The target is a Rho termination factor-like N-terminal domain-containing protein.

Target sequence: MTYKVIKYFTDLQDNEYAYNVGDPFPREGLTVSKERLTELSTDNNRQNKPLIERVEEQTNYSDMKASELKELAKERDIEGFSHMKKSELIDALEGAE

Starting antibody Fv, with each chain numbered sequentially: VH: EVQLQESGPSLVKPSQTLSLTCSVTGDSITRGIWNWIRKFPGNKLEYMGYIDHDGYTLYNPSLESRISITRDTSKNQYYLQLNSVTTEDTATYFCARNDRVVPMAYWGQGTTLTVSS VL: QAVVTQESALTTSPGETVTLTCRSSTGAVTTSNYANWVQEKPDHLFTGLIGGTTSRAPGVPARFSGSLIGDKAALTITGAQTEDEAIYFCALLYDGVRVFGGGTKLTVL

Computed backbone of the complex, before any changes:
């Protein structure tokens, strides 16, 4: 998952690191919890406003090899992936998004 | 380039309130973290606290009962107030701004304040 | 309360590598202490050098590097120059509170 900053803020949990609008969140080298991502992407935080938003990447699965699609399906726990054709893998991955 | 300059009285009597101003140019105080630090005689530094881009403050617990940091965004200034001073509050006072991951990257020149009868 | 300890003085020569250390009374320094290094030159000229243990502020020469060495934070100057003669303070973060060390006077002869 990738997020980008939509309002300027400083990250109290990262020694007040400053994020500008458009920056990726988290910054390179930082690991954050899913709970922190929810806190910053909703109004349920110290600043009472969403500060980041999820970036929906447009994935072109048709450009990937069937072996690459199977590895991705395995990582996403898609049931029965090992017996799927490329087109079936693409449909399953698009549906799981 | 951000620049910070401290100003205020050089002498305050015991039990009074110390009040200092940090004037900022080259950047808006509505962005970043804006600190106060003091340096005692004998070269000991003490971190006092900050005001952030939204006006929230964090204070050193040792000072929390006496300190107040405020700002005026229209003047691009932030302020230090320290109540009930004693001679132990004699120090050079600095304002400073963070740079991204580097706290206190940019400092003012400092202003020396003496607490004396 | 935590005490941060630095060498009181170090002497080096131009071109030499010198390492200043920053020790915590509470145990090993980790990245969660966000070690921060500031430089003071004469007439109260302070500049922040390093934050987050390793990150240089803009404009800080590459000869300055921050690290963890053993249980301590460290500031290494690789190829010291005469203008590096200064007092260097470290600060460590403990539960949102920054605590400064006593400073290291670096002499470059």
């Amino acid at each position: 998952m990738t997020y980008k900053v939509i309002k300027y803020f400083t990250d109290l949990q990262d020694n007040e690191y400053a994020y500008n609008v458009g920056d990726p969140f988290p910054r390179e080298g930082l690991t954050v919890s899913k709970e922190r991502l929810t806190e910053l992407s909703t109004d349920n935080n110290r600043q009472n406003k969403p500060l980041i938003e999820r970036v929906e990447e447009q994935t072109n699965y048709s450009d990937m090899k069937a072996s690459e699609l199977k590895e991705l399906a395995k990582e996403r726990d898609i049931e029965g992936f090992s017996h799927m054709k490329k087109s079936e893998l693409i449909d399953a991955l698009e549906g799981a998004e | 380039e951000v620049q910070l300059q401290e100003s205020g009285p050089s002498l305050v009597k015991p039990s009074q309130t110390l009040s200092l101003t940090c004037s900022v140019t080259g950047d808006s105080i509505t962005r970043g973290i804006w600190n106060w630090i003091r340096k005692f005689p004998g070269n000991k530094l003490e971190y006092m606290g900050y005001i952030d881009h939204d006006g929230y403050t964090l204070y050193n617990p040792s000072l929390e009962s006496r300190i107040s940091i405020t700002r005026d965004t229209s003047k691009n200034q932030y302020y230090l107030q320290l109540n009930s001073v004693t001679t132990e509050d004699t120090a050079t006072y600095f304002c400073a701004r963070n740079d991204r991951v580097v706290p206190m990257a940019y400092w003012g020149q400092g202003t020396t304040l003496t607490v004396s009868s | 309360q935590a005490v941060v300890t630095q060498e009181s003085a170090l002497t080096t020569s131009p071109g030499e590598t010198v390492t200043l250390t920053c020790r915590s009374s509470t145990g090993a320094v980790t990245t969660s202490n966000y070690a921060n290094w500031v430089q003071e030159k004469p007439d109260h000229l302070f500049t922040g050098l390093i934050g987050g243990t390793t990150s240089r502020a803009p404009g800080v020469p590459a000869r300055f590097s921050g690290s963890l060495i053993g249980d301590k934070a460290a500031l290494t100057i690789t190829g010291a120059q005469t203008e590096d003669e200064a007092i260097y303070f470290c600060a460590l973060l403990y539960d949102g509170v920054r605590v400064f060390g006593g400073g290291t006077k670096l002499t470059v002869l």

Nothing here was measured; all structures and effects on binding are computed predictions.

The first trial combined heavy R31K and R100S, and its predicted binding fell short of the starting design's. In CDR-H1, R31 had rested on target Y8 and hydrogen-bonded to N20. In CDR-H3, R100 had hydrogen-bonded to target Y17 and the A18 backbone and formed a salt bridge with D23. The variant could not be placed reliably, but serine has neither the reach nor the charge for that job.

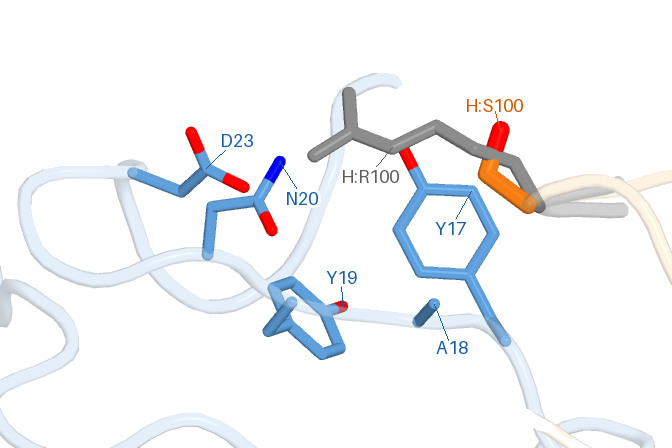
Heavy R100S overlaid on the earlier pose near target Y17, A18 and D23, with the old side chain gray, the new one orange and target residues blue. Dashes in these pictures mark polar contacts in a single prediction; some don't hold up in repeat predictions, and the text doesn't count them.

Introduced together, heavy Y50F, heavy R100L and light Y34R lowered the predicted affinity. Heavy Y50 had hydrogen-bonded to target E16, and light Y34 to D14. No dependable pose emerged. Phenylalanine lacks the hydroxyl and leucine cannot pair with target D23, though the cost could not be assigned to any one replacement.

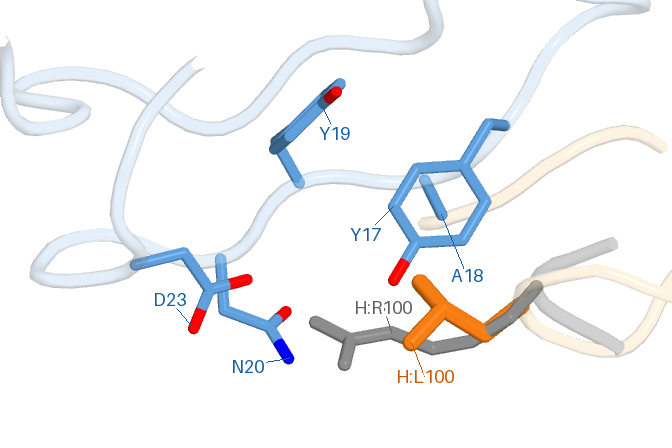
Heavy R100L overlaid on the earlier pose near target Y17, A18 and D23.

With heavy G32Q and H53S, modelled binding was weaker than in the running best. G32 had made a backbone hydrogen bond to target Y8, while H53 in CDR-H2 lay against Y8, F9 and T10. The new pose was uncertain; glutamine may have crowded a close approach, and serine offered less surface.

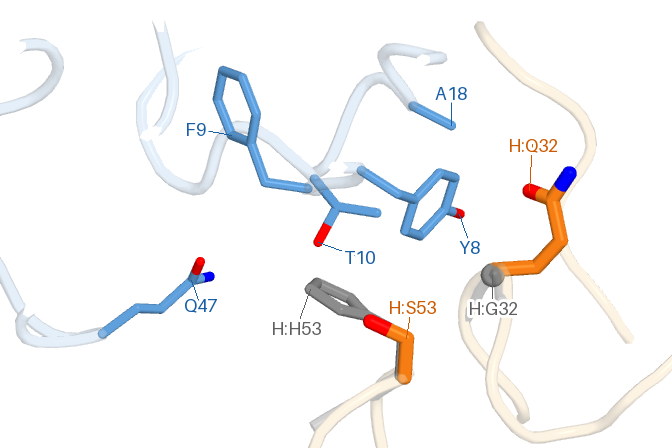
Heavy G32Q and H53S overlaid on the earlier pose near target Y8, F9 and T10.

The predicted consequence of heavy H53S with light Y34H was weakened binding. Both replacements shrank residues that had lain against the target, with Y34 in CDR-L1 covering D14 and N15. Lost packing is plausible, although the complex was too uncertain to show it.

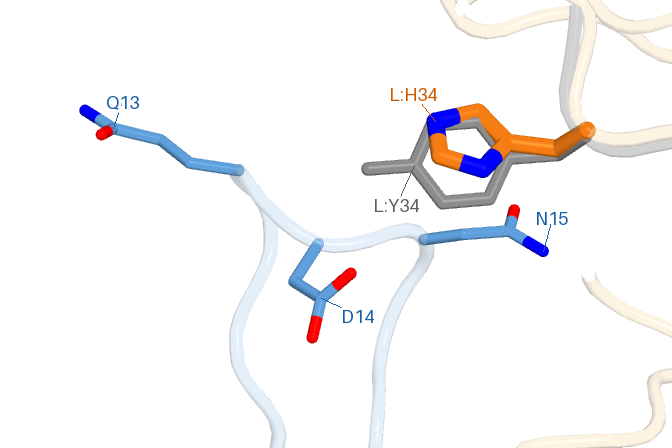
Light Y34H overlaid on the earlier pose near target D14 and N15.

Consider heavy D52Q with light L93R, which improved predicted binding and became the running best. Heavy Q52 exchanged a salt bridge to target R46 for hydrogen bonds to R46 and T10, and heavy D54 took over the salt bridge. In CDR-L3, where L93 had only grazed target N15, arginine packed against it and paired with E16. Heavy Y56 also reached target L12, while heavy H53 lost touch with T10. The longer polar side chains seemed to work as a richer network, but neither was tested alone.

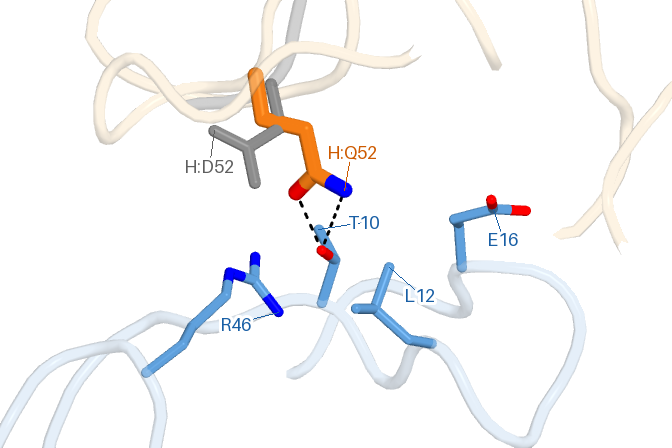
Heavy D52Q near target T10, E16 and R46.

For this binder, heavy R31D and Y56W hindered predicted binding. W56 lay against target L12 and R46 just as tyrosine had. D31, however, scarcely reached Y8 and lost the hydrogen bond to N20. The shorter side chain at 31 was the likelier culprit, and a hydrogen bond from light Y34 to target D14 did not make up the loss.

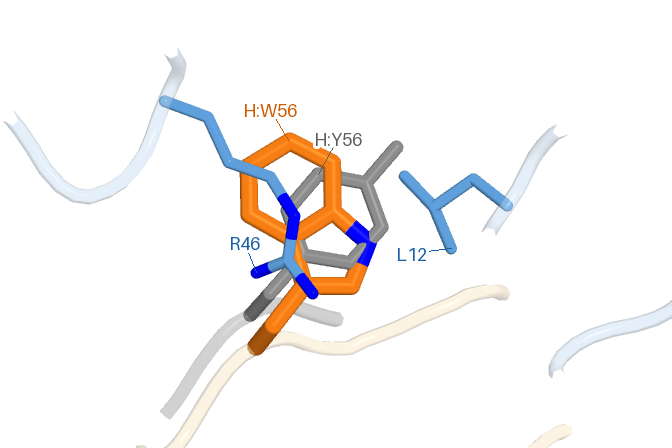
Heavy Y56W near target L12 and R46.

The variant carrying heavy Y50G, heavy Y56K and light R93L was predicted to underperform the running best by a wide margin. It gave up the ring against target E16, the ring against L12 and R46, and a salt bridge to E16. With no trustworthy pose, charge repulsion between K56 and target R46 remained only a possibility.

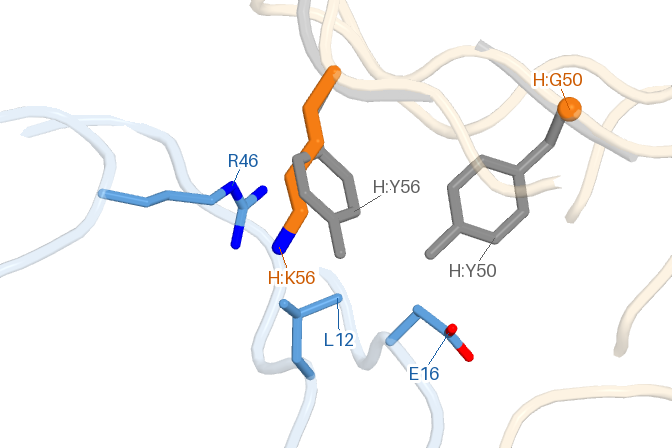
Heavy Y50G and Y56K overlaid on the earlier pose near target L12, E16 and R46.

Introducing heavy Q52N, D54V and L58I severely compromised the computed affinity, and the pose was unresolved. Asparagine may have been too short to link target T10 and R46, and valine could not replace the salt bridge from D54 to R46. L58 had made no consistent contact.

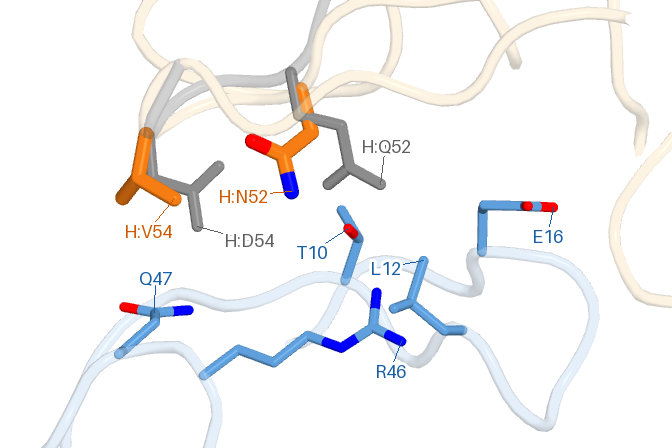
Heavy Q52N and D54V near target T10 and R46.

In the heavy Y50D and L58F variant, predicted binding was much weaker than in the running best. No reliable pose was found, but aspartate would put a negative charge where Y50 had met target E16, itself acidic. The bulkier residue at 58 could also have contributed.

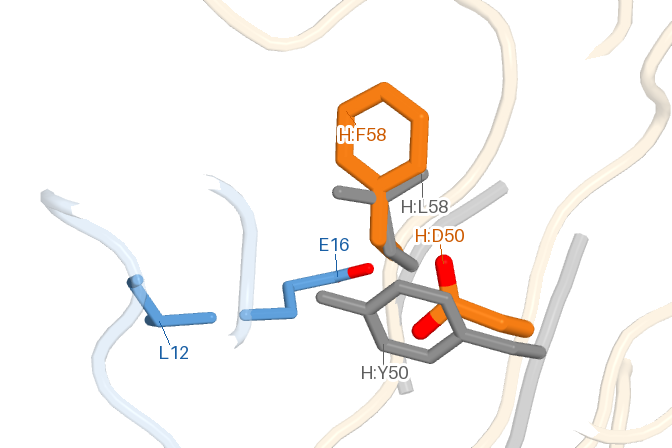
Heavy Y50D and L58F near target L12 and E16.

Heavy G32M with H53S had the predicted effect of weakening binding, and left the pose in doubt. Methionine added bulk where the glycine backbone met target Y8, and serine removed the ring beside Y8 and F9. Since both replacements of G32 came with H53S, the need for glycine stayed unproven.

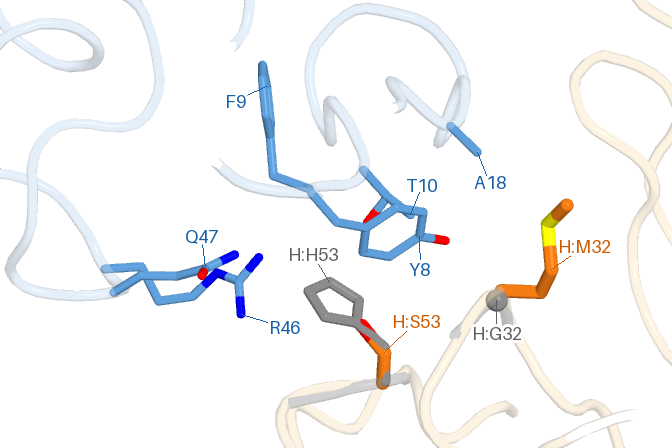
Heavy G32M and H53S near target Y8, F9 and T10.

Next came heavy R100K with light Y34H, which greatly worsened predicted binding. Lysine kept the charge but lacked arginine's broad, flat group, which can engage target Y17, A18 and D23 together. Histidine also altered the ring resting on target N15. Without a credible pose, either could have been responsible.

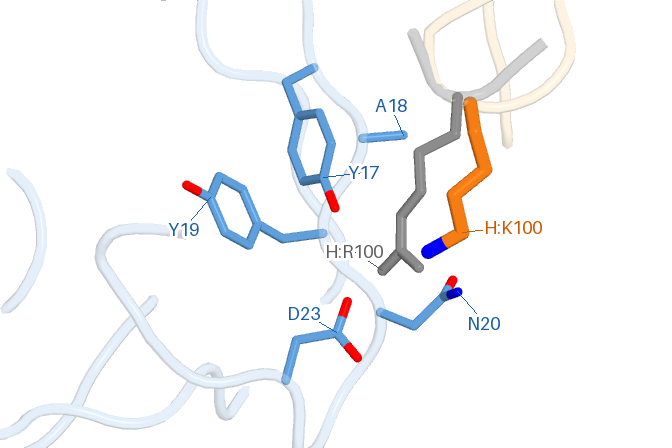
Heavy R100K near target Y17, A18 and D23.

Light R93T and R98H hindered binding in the model. In the running best, both arginines contacted target N15 and formed salt bridges with E16. Neither new residue kept a lasting contact, and heavy H53 slipped off target F9. This acidic spot appeared to favor long, positively charged partners.

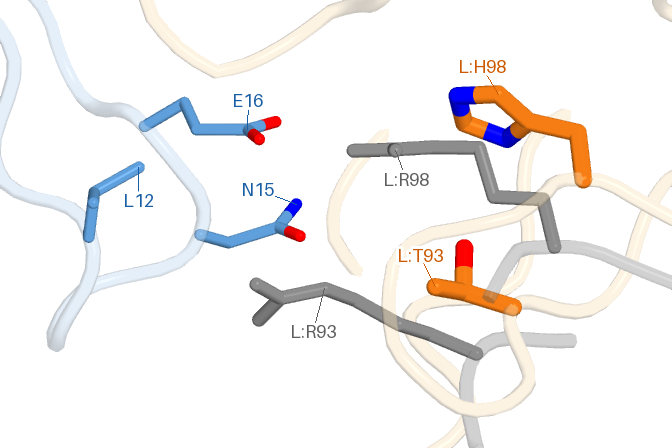
Light R93T and R98H near target N15 and E16.

The heavy I33L and H53S variant's predicted binding trailed the running best. L33 kept isoleucine's contact with target E16 but lost T10. S53 lost F9 and only brushed Y8, supporting the idea that serine was too small for this surface.

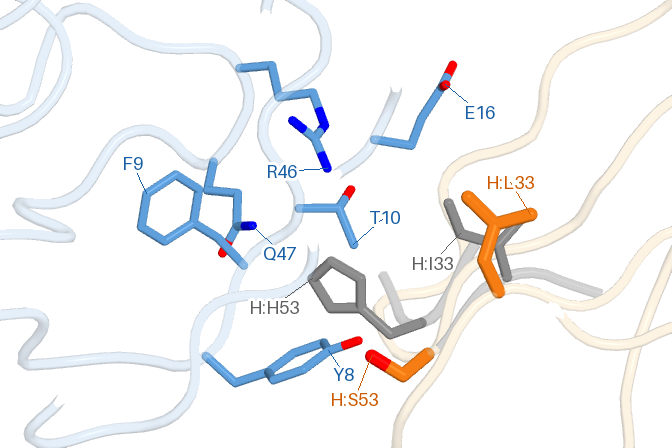
Heavy I33L and H53S near target Y8, F9, T10 and E16.

Placed in the binder, heavy Y50F and light R98E reduced the expected affinity. Y50F removed a hydrogen bond donor to target E16, while R98E turned a salt bridge partner of E16 into a like charge. Repulsion was a reasonable explanation, though no firm pose confirmed it.

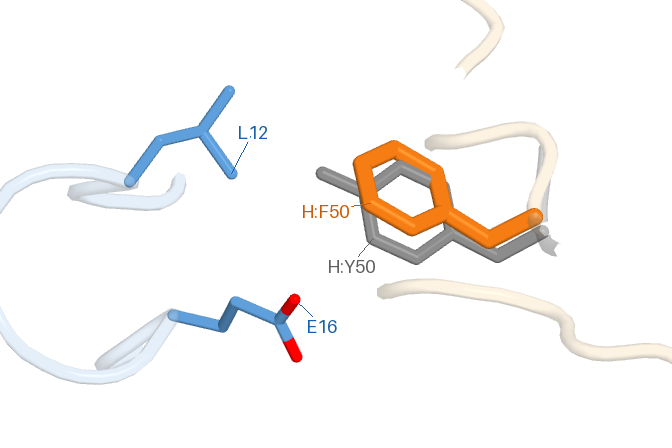
Heavy Y50F near target L12 and E16.

With heavy I33V and H53Y, predicted binding was far stronger than in the running best, and both were carried forward. Where histidine had covered target Y8 and F9, tyrosine also reached T10 and Q47, hydrogen-bonding to the latter. V33 retained only its E16 contact, and heavy Q52 stopped packing against T10. Elsewhere, heavy R100 gained a backbone-to-backbone hydrogen bond with target A18, and light Y34 bonded to D14. The larger ring probably drove the gain, though valine may have made room for it.

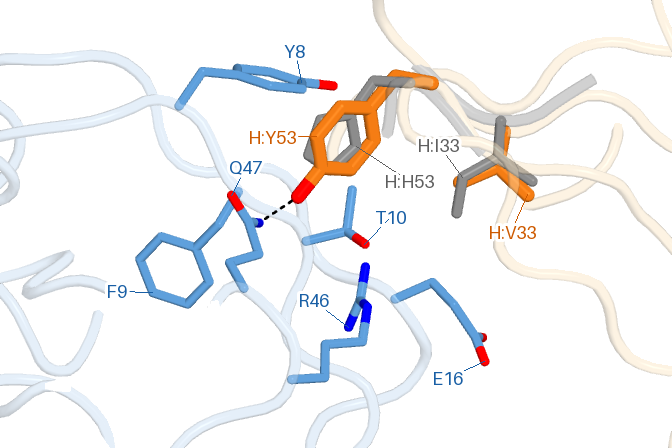
Heavy I33V and H53Y near target Y8, F9, T10, E16 and Q47.

The modelled result of heavy R31W, Y50F and V101D was strengthened binding, making this the running best. W31 stayed on target Y8 but gave up N20, F50 stayed on E16 without its hydrogen bond, and D101 lay against Y17 as valine had. Heavy Y53 gained a hydrogen bond to the target T10 backbone, while light R93 lost one to the L12 backbone. These contacts did not clearly explain the gain, but the hydroxyl at heavy 50 was evidently dispensable in this combination.

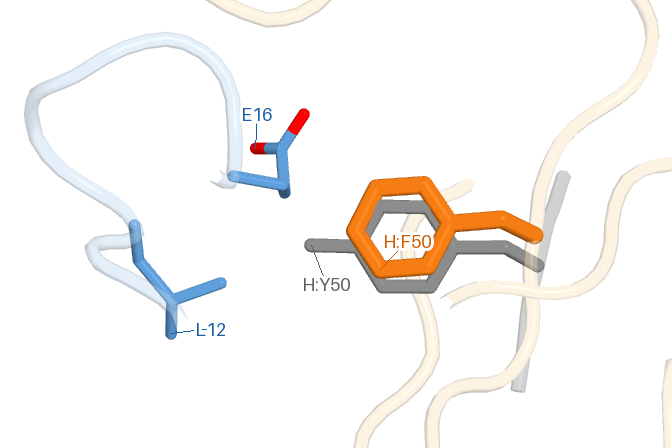
Heavy Y50F near target L12 and E16.

That design was the best overall, with a confidently modelled interface and predicted binding far better than at the start.

Final sequences: VH: EVQLQESGPSLVKPSQTLSLTCSVTGDSITWGVWNWIRKFPGNKLEYMGFIQYDGYTLYNPSLESRISITRDTSKNQYYLQLNSVTTEDTATYFCARNDRDVPMAYWGQGTTLTVSS VL: QAVVTQESALTTSPGETVTLTCRSSTGAVTTSNYANWVQEKPDHLFTGLIGGTTSRAPGVPARFSGSLIGDKAALTITGAQTEDEAIYFCALRYDGVRVFGGGTKLTVL

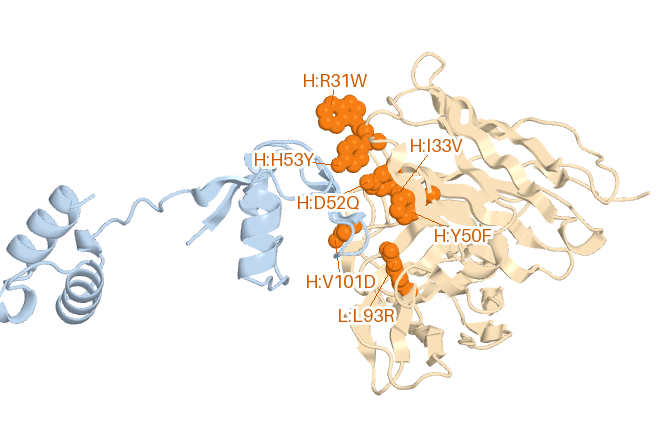
The whole final complex, with the target pale blue, the binder pale orange and side chains that differ from the start as orange spheres.

The predictions favored aromatic cover for target Y8, F9 and T10, supplied by tyrosine at heavy 53 and tryptophan at heavy 31, with glycine retained at heavy 32. Around target E16, they favored arginines at light 93 and 98 and a ring at heavy 50, with tyrosine at light 34 meeting nearby D14 and N15. Glutamine at heavy 52 bonded to target T10, aspartate at heavy 54 paired with R46, and tyrosine at heavy 56 covered L12 and R46. Arginine at heavy 100 tied together target Y17, A18 and D23, and every variant lacking it fared worse.

Because replacements always came in groups, these preferences remain inferences. The predictions argue against acidic side chains facing target E16, serine at heavy 53, and giving up the charged partners of target D23 and R46.